# Mutating a minibinder against a Pedobacter tetratricopeptide repeat protein

A phenylalanine on a target helix marked the binding site on this tetratricopeptide repeat-containing protein from Pedobacter. A proline preceded it, with polar residues and arginines farther along. All structures and binding outcomes here were predictions, with no experimental measurements behind them.

Target sequence: MKTVLLLLFVWLKIGTPDLSACRRLLDGSFGSEKVTGQFYGQLKDVDEDDAPVMLGFRAMSEFMMSKHLVNPFSRISHFNRGRRLLEAAIEKDHTSAELLFFRLAIQSNAPSLLRYSSNIREDKLNLICYLKTGANQPHADKELHKRIKYYLLVNPYCTGEEKTLIKTL

Starting binder, a helical protein of 79 residues: MSRELREEAEEFLEDMRTLLEVLRVAEDTGDPELVRLLRDPETWPEIYKEARKFRESTDDEEIYEKMYEVFEEIYRELR

Here is the predicted structure of the unmutated complex.
Amino acid sequence: MKTVLLLLFVWLKIGTPDLSACRRLLDGSFGSEKVTGQFYGQLKDVDEDDAPVMLGFRAMSEFMMSKHLVNPFSRISHFNRGRRLLEAAIEKDHTSAELLFFRLAIQSNAPSLLRYSSNIREDKLNLICYLKTGANQPHADKELHKRIKYYLLVNPYCTGEEKTLIKTL
Amino acid sequence: MSRELREEAEEFLEDMRTLLEVLRVAEDTGDPELVRLLRDPETWPEIYKEARKFRESTDDEEIYEKMYEVFEEIYRELR
């Protein structure tokens, strides 16, 4: 019935996607301008009053806009806003594995002229620690664990010794 | 100037300083594709729009001086 669809639409409210949807949108945005536009549009109204991880996803949507745009000033503007939002989110929850994962991913891939690479070692080591300790928690976010593990296995700043360890986590 | 407008002005100045650094790298390396993108007329309309907003609204001498300095540096790089 149309009433059920209307309740679903209201329940899913534009601009407040759940964590699972945010992760899917982020993953799809790397290879698709269309998905990047959807990701950006659904998160553009998230602010500092929202959960830090949601502010972090908004930051990632800005970085993905920067990745896909052509105009140099627009790319710079979106990148700098993404950086400000991500650092603000981490300031509010500096132990969040998802936020540190976002920063490591961006800093590992950002052009050096943008000067956003000072936390690579710190974030990498904290994420390895998260994998060591988080797997045994009864309320562990198993999806996040897997996402972090697979990214660290391909990250150029993880050593061969670290990757050998990460494979066992 | 309101706190929100001041924050927007500082963000705009940061973006302008980043652009200036990119211009300098492009000229130092002689990268013709990067130079072409930075001299594209489509690059500047948003910059002028934002600059006009702050020029008309600012009563903050420090913000005004920073904007003047950044625009003078960009003008020198582009001439």

Each round placed mutations in the binder's parent sequence, the best design up to that point, and was compared with that parent.

## Round 1: glutamine in place of Glu11, tyrosine in place of Asp15

On binder helix 1, Glu11 formed a salt bridge with target Arg84, while Asp15 lay against target Phe73 and hydrogen-bonded to Ser77 and Asn80. With both mutations installed, the binder was predicted to be far inferior. No reliable complex emerged, perhaps because a charge pair was lost and a bulky ring displaced a compact hydrogen-bond acceptor.

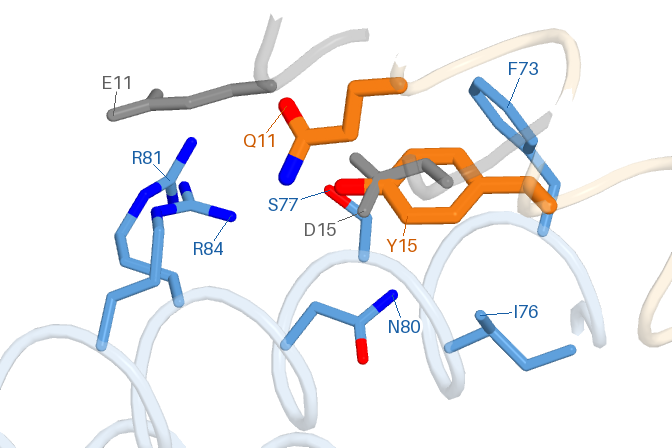
Tyrosine in place of Asp15 and glutamine in place of Glu11 near target Phe73, Ser77, Asn80 and Arg84, with old side chains gray, new ones orange and target residues blue. These views use one predicted model apiece and draw its polar contacts as dashes; some don't hold up in repeat predictions, and the text doesn't count them.

## Round 2: tyrosine in place of Glu21, valine in place of Thr43

Glu21 on helix 1 paired with target Arg115, and Thr43 on helix 3 rested on target Pro72. With the mutations in place, predicted binding rose, and both were carried forward. Tyr21 lay against target Leu113 and Arg115, while Val43 and now binder Leu37 met Pro72. Added nonpolar contact probably outweighed the lost salt bridge, though neither mutation was tested alone.

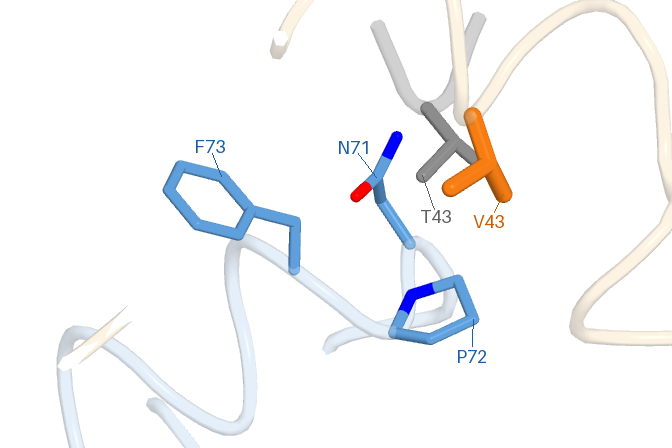
Valine in place of Thr43 beside target Asn71, Pro72 and Phe73.

## Round 3: lysine in place of Asp40, leucine in place of Ile63

Neither Asp40, in a loop, nor Ile63, on helix 4, touched the target consistently. The pair appeared favorable to modelled binding and joined the parent sequence. Lys40 only grazed target Val70 and Leu63 made no lasting contact, so the contacts did not explain the gain.

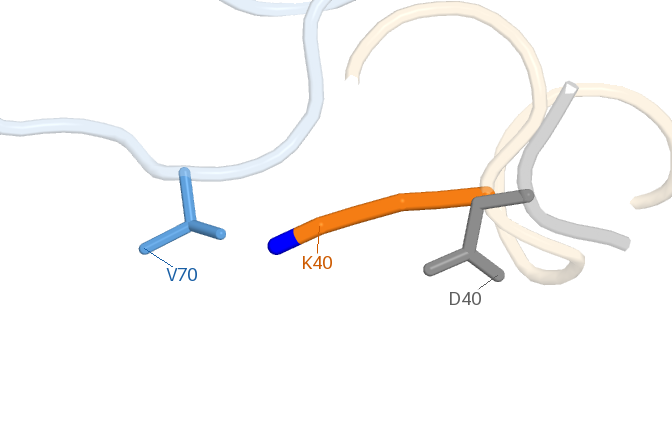
Lysine in place of Asp40 near target Val70.

## Round 4: serine in place of Glu11, methionine in place of Ile47

Glu11 now bridged target Arg81 and Arg84, and Ile47 on helix 3 leaned on target Phe73. The mutations made predicted binding weaker. Met47 still met Phe73, but Ser11 offered only a hydrogen bond to Arg84, suggesting that the arginines preferred a charged partner.

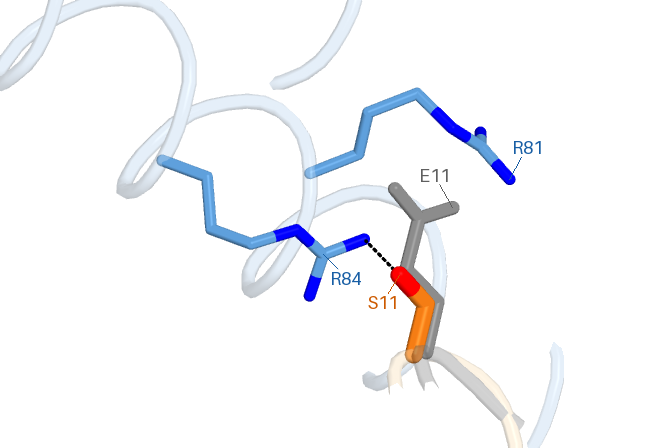
Serine in place of Glu11 facing target Arg81 and Arg84.

## Round 5: isoleucine in place of Tyr21, arginine in place of Glu42

Tyr21 lay along target Arg115; Glu42 on helix 3 touched target Asn71 and hydrogen-bonded to it through the backbone. The resulting binder was predicted to be inferior. Arg42 kept only the backbone bond, and Ile21 merely brushed target Leu113. Losing the ring against Arg115 may have contributed.

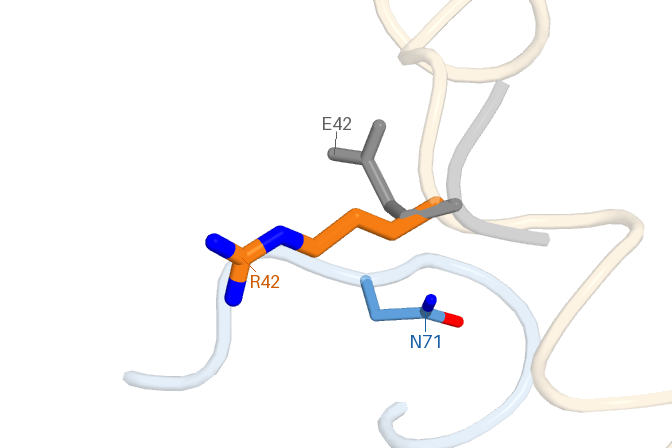
Arginine in place of Glu42 beside target Asn71.

## Round 6: isoleucine in place of Asp15, isoleucine in place of Glu42

Asp15 hydrogen-bonded to target Ser77 and Asn80, and Glu42 to target Asn71. With both isoleucines in place, computed binding fell sharply, and the binder's position became uncertain. An isoleucine could still offer a backbone bond at 42, but not the carboxylate at 15, making that the likelier cause.

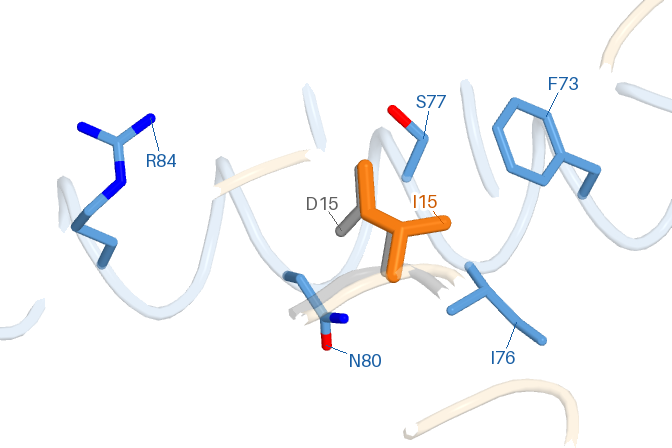
Isoleucine in place of Asp15 near target Phe73, Ser77 and Asn80.

## Round 7: tyrosine in place of Asp15, glutamine in place of Glu46

Asp15 and helix 3's Glu46 both contacted target Phe73. The pair appeared highly unfavorable to predicted binding and gave no dependable complex. Tyr15 had now accompanied this result with different partners, suggesting that it fitted poorly beside target Ser77 and Asn80.

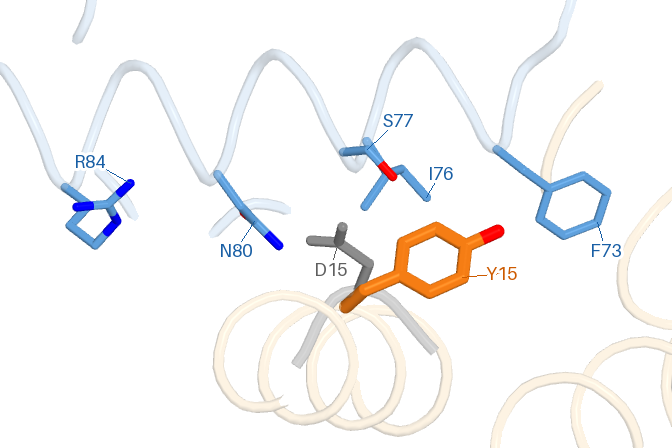
Tyrosine in place of Asp15 near target Phe73, Ile76, Ser77 and Asn80.

## Round 8: lysine in place of Glu11, tyrosine in place of Val22

On helix 1, Glu11 paired with target Arg81 and Arg84, and Val22 sat against target Leu113. The mutations made expected binding much weaker, with no settled placement. Lysine may have repelled the arginines, and tyrosine may have crowded Leu113.

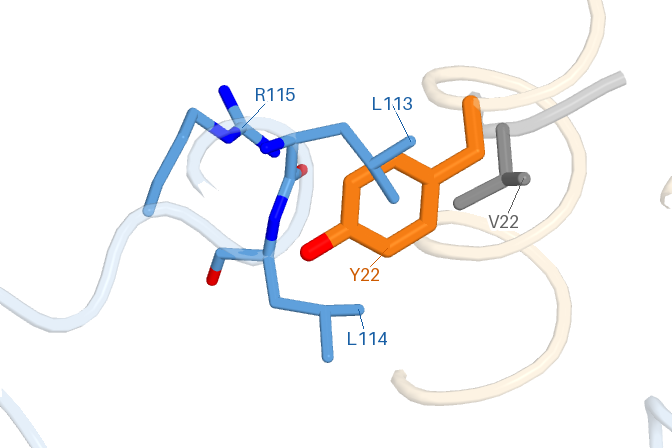
Tyrosine in place of Val22, overlaid on the earlier design's pose, near target Leu113, Leu114 and Arg115.

## Round 9: isoleucine in place of Leu37, alanine in place of Glu42

Leu37 on helix 2 rested on target Pro72, and Glu42 on target Asn71. The mutant was predicted to be roughly equivalent, and the parent sequence was retained. Ile37 scarcely reached Pro72, while Ala42 preserved the backbone hydrogen bond, suggesting that the glutamate side chain was dispensable.

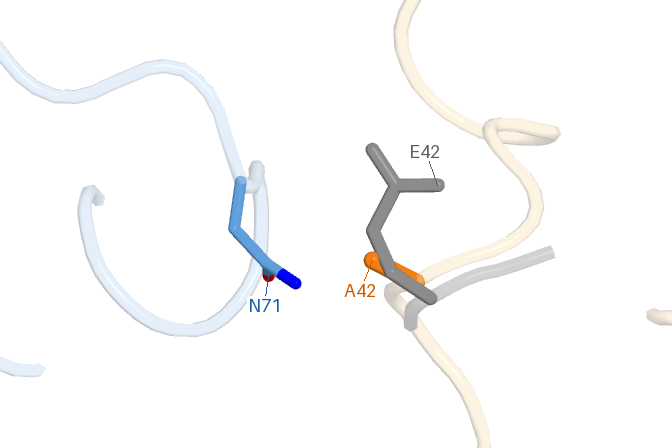
Alanine in place of Glu42 beside target Asn71.

## Round 10: arginine in place of Thr29, leucine in place of Glu46

Thr29 on helix 1 had no stable target contact, whereas Glu46 touched target Phe73. With the mutations in place, predicted binding rose, and both entered the parent sequence. Leu46 met target Asn71 as well as Phe73, and Arg29 skimmed target Ser112 and Leu113. Leucine plausibly suited the aromatic ring better than a charged group did, although its effect was not isolated.

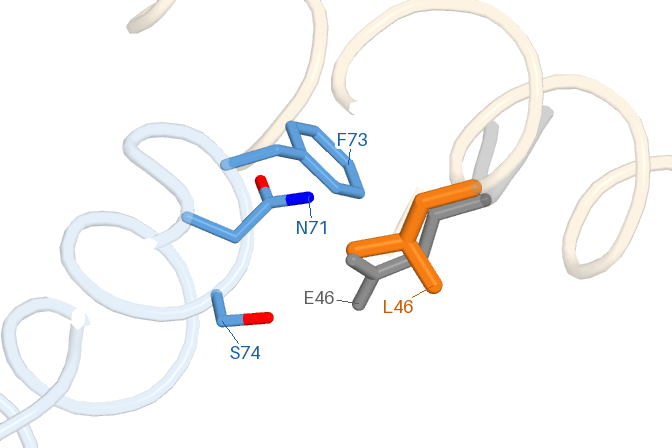
Leucine in place of Glu46 beside target Asn71, Phe73 and Ser74.

## Round 11: isoleucine in place of Leu37, isoleucine in place of Phe54

Leu37 contacted target Pro72; Phe54 on helix 3 made no persistent target contact. The pair appeared very unfavorable to modelled binding. Ile37 still met Pro72 and Ile54 stayed out of the interface, leaving the drop unexplained by contacts. Since Ile37 had been tolerated in round 9, Phe54 may have supported the binder's fold.

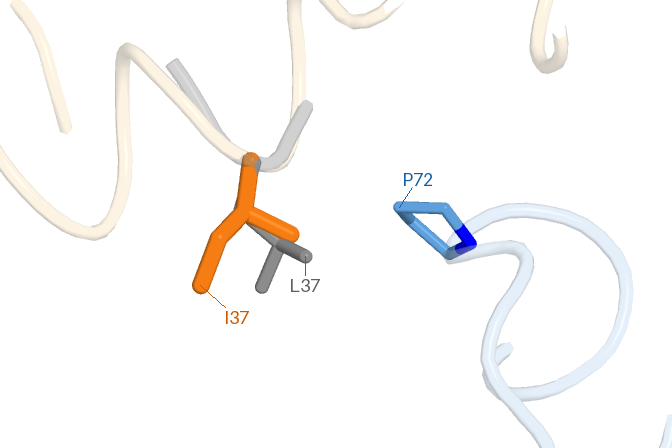
Isoleucine in place of Leu37 beside target Pro72.

## Round 12: phenylalanine in place of Asp15, methionine in place of Leu37

Asp15 bonded to target Ser77 and Asn80, and Leu37 lay on target Pro72. The mutations made predicted binding far weaker, and no credible complex formed. As with tyrosine and isoleucine, a larger, uncharged residue at 15 probably could not reproduce aspartate's hydrogen bonds.

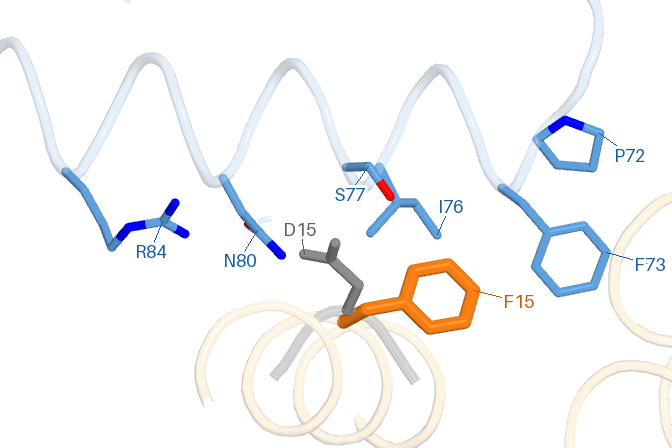
Phenylalanine in place of Asp15 near target Phe73, Ser77 and Asn80.

## Round 13: aspartate in place of Leu19, glutamate in place of Leu38

Leu19 on helix 1 nestled against target Phe73 and Ile76, while Leu38 on helix 2 lightly touched target Pro72. With both acids installed, the binder was predicted to be far inferior and could not be placed reliably. Burying charges against this nonpolar patch was probably costly.

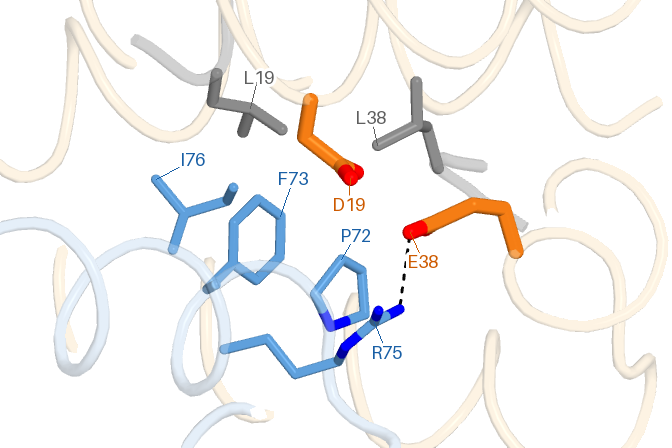
Aspartate in place of Leu19 and glutamate in place of Leu38 near target Pro72, Phe73, Arg75 and Ile76.

## Round 14: glutamine in place of Glu14, threonine in place of Ile47

Glu14 on helix 1 touched target Asn80 and formed a salt bridge with Arg84; Ile47 leaned on target Phe73. With the mutations in place, computed binding fell steeply. Gln14 only grazed Asn80, and Thr47 lost Phe73. Binder Pro45 met that ring instead, while Glu42 and Leu46 lost their target contacts, suggesting that helix 3 had shifted.

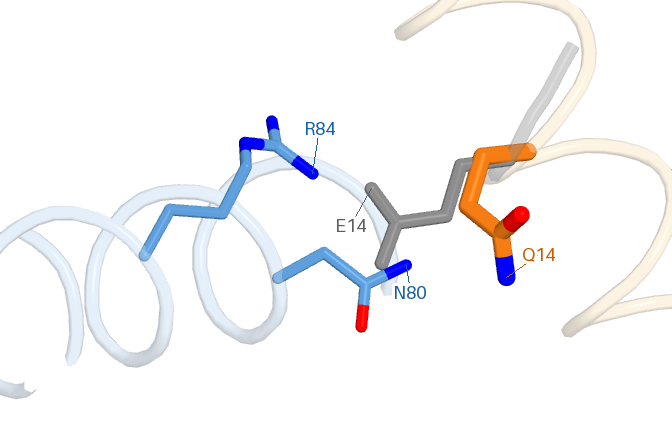
Glutamine in place of Glu14 near target Asn80 and Arg84.

## Round 15: lysine in place of Glu42, isoleucine in place of Leu46

Glu42's backbone bonded to target Asn71, and Leu46 lay against target Asn71 and Phe73. The pair appeared unfavorable to predicted binding. These contacts all persisted and so did not account for the decline. Positive charge at 42, as in round 5, or isoleucine's different branching may have mattered.

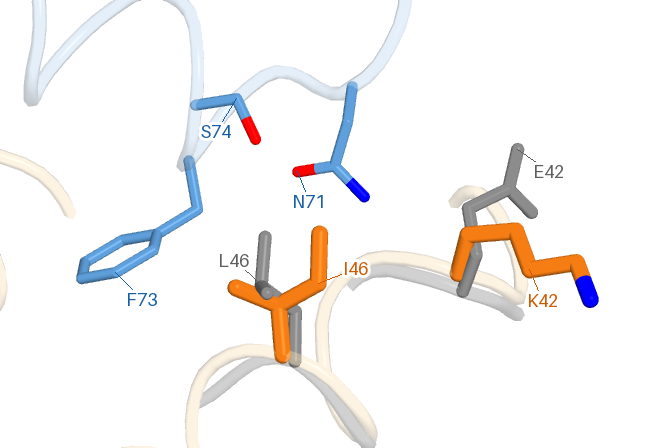
Isoleucine in place of Leu46 and lysine in place of Glu42 near target Asn71, Phe73 and Ser74.

## Round 16: valine in place of Met16, serine in place of Lys40

Met16 on helix 1 contacted target Phe73, and Lys40 brushed target Val70. The mutations made expected binding much weaker. Val16 still reached Phe73, but Ser40 had no stable contact, and binder Glu42 and Leu46 came away from the target. Either shorter side chain may have unsettled helix 3.

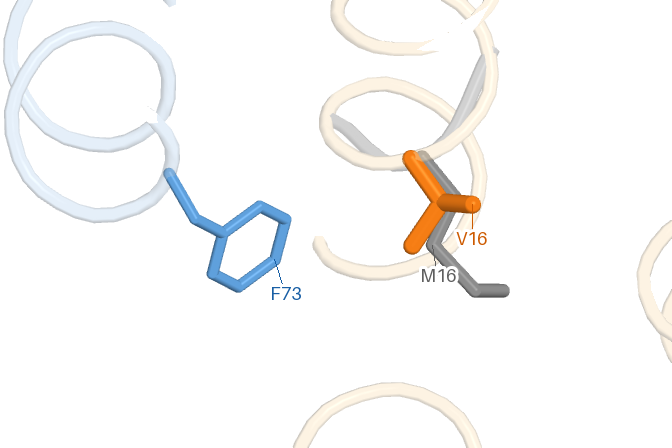
Valine in place of Met16 beside target Phe73.

## The resulting design and the target's preferences

The best design came from round 10 and carried Tyr21, Arg29, Lys40, Val43, Leu46 and Leu63. It was predicted to bind far better than the starting binder, through a confidently modelled interface.

Final binder: MSRELREEAEEFLEDMRTLLYVLRVAEDRGDPELVRLLRKPEVWPLIYKEARKFRESTDDEELYEKMYEVFEEIYRELR

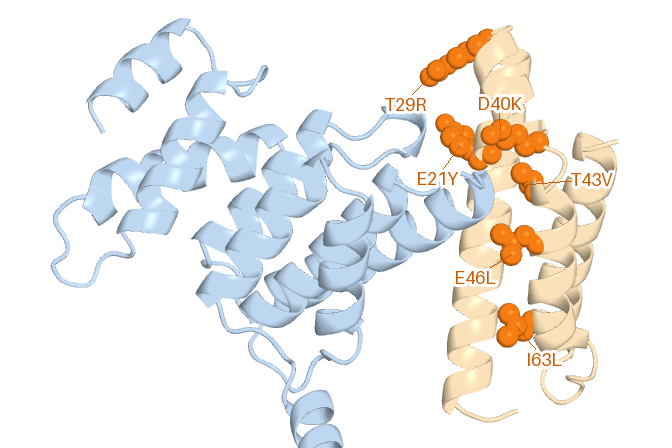
The whole final complex, with the target pale blue, the binder pale orange and side chains that differ from the start shown as orange spheres.

The predictions favored a nonpolar enclosure around target Phe73, supplied by binder Phe12, Met16, Leu19, Leu46 and Ile47, with Leu37 and Val43 covering target Pro72. They also favored polar partners on helix 1: Asp15 for target Ser77 and Asn80, Glu11 for Arg81 and Arg84, and Glu14 for Arg84. Binder Thr18, never varied, also bonded to Asn80. Binder Tyr21 lay along target Arg115 and the compact Val22 against Leu113, while position 42 held target Asn71 through its backbone.

The predictions argued against bulky or hydrophobic residues at binder position 15, removing the negative charge at 11 or 14, and putting charged or small polar residues against the nonpolar patch. Positive charge at 42 and shortening Met16, Lys40 or Phe54 also accompanied predicted losses. Because every mutation came with a partner, these preferences remained inferences, best supported at position 15.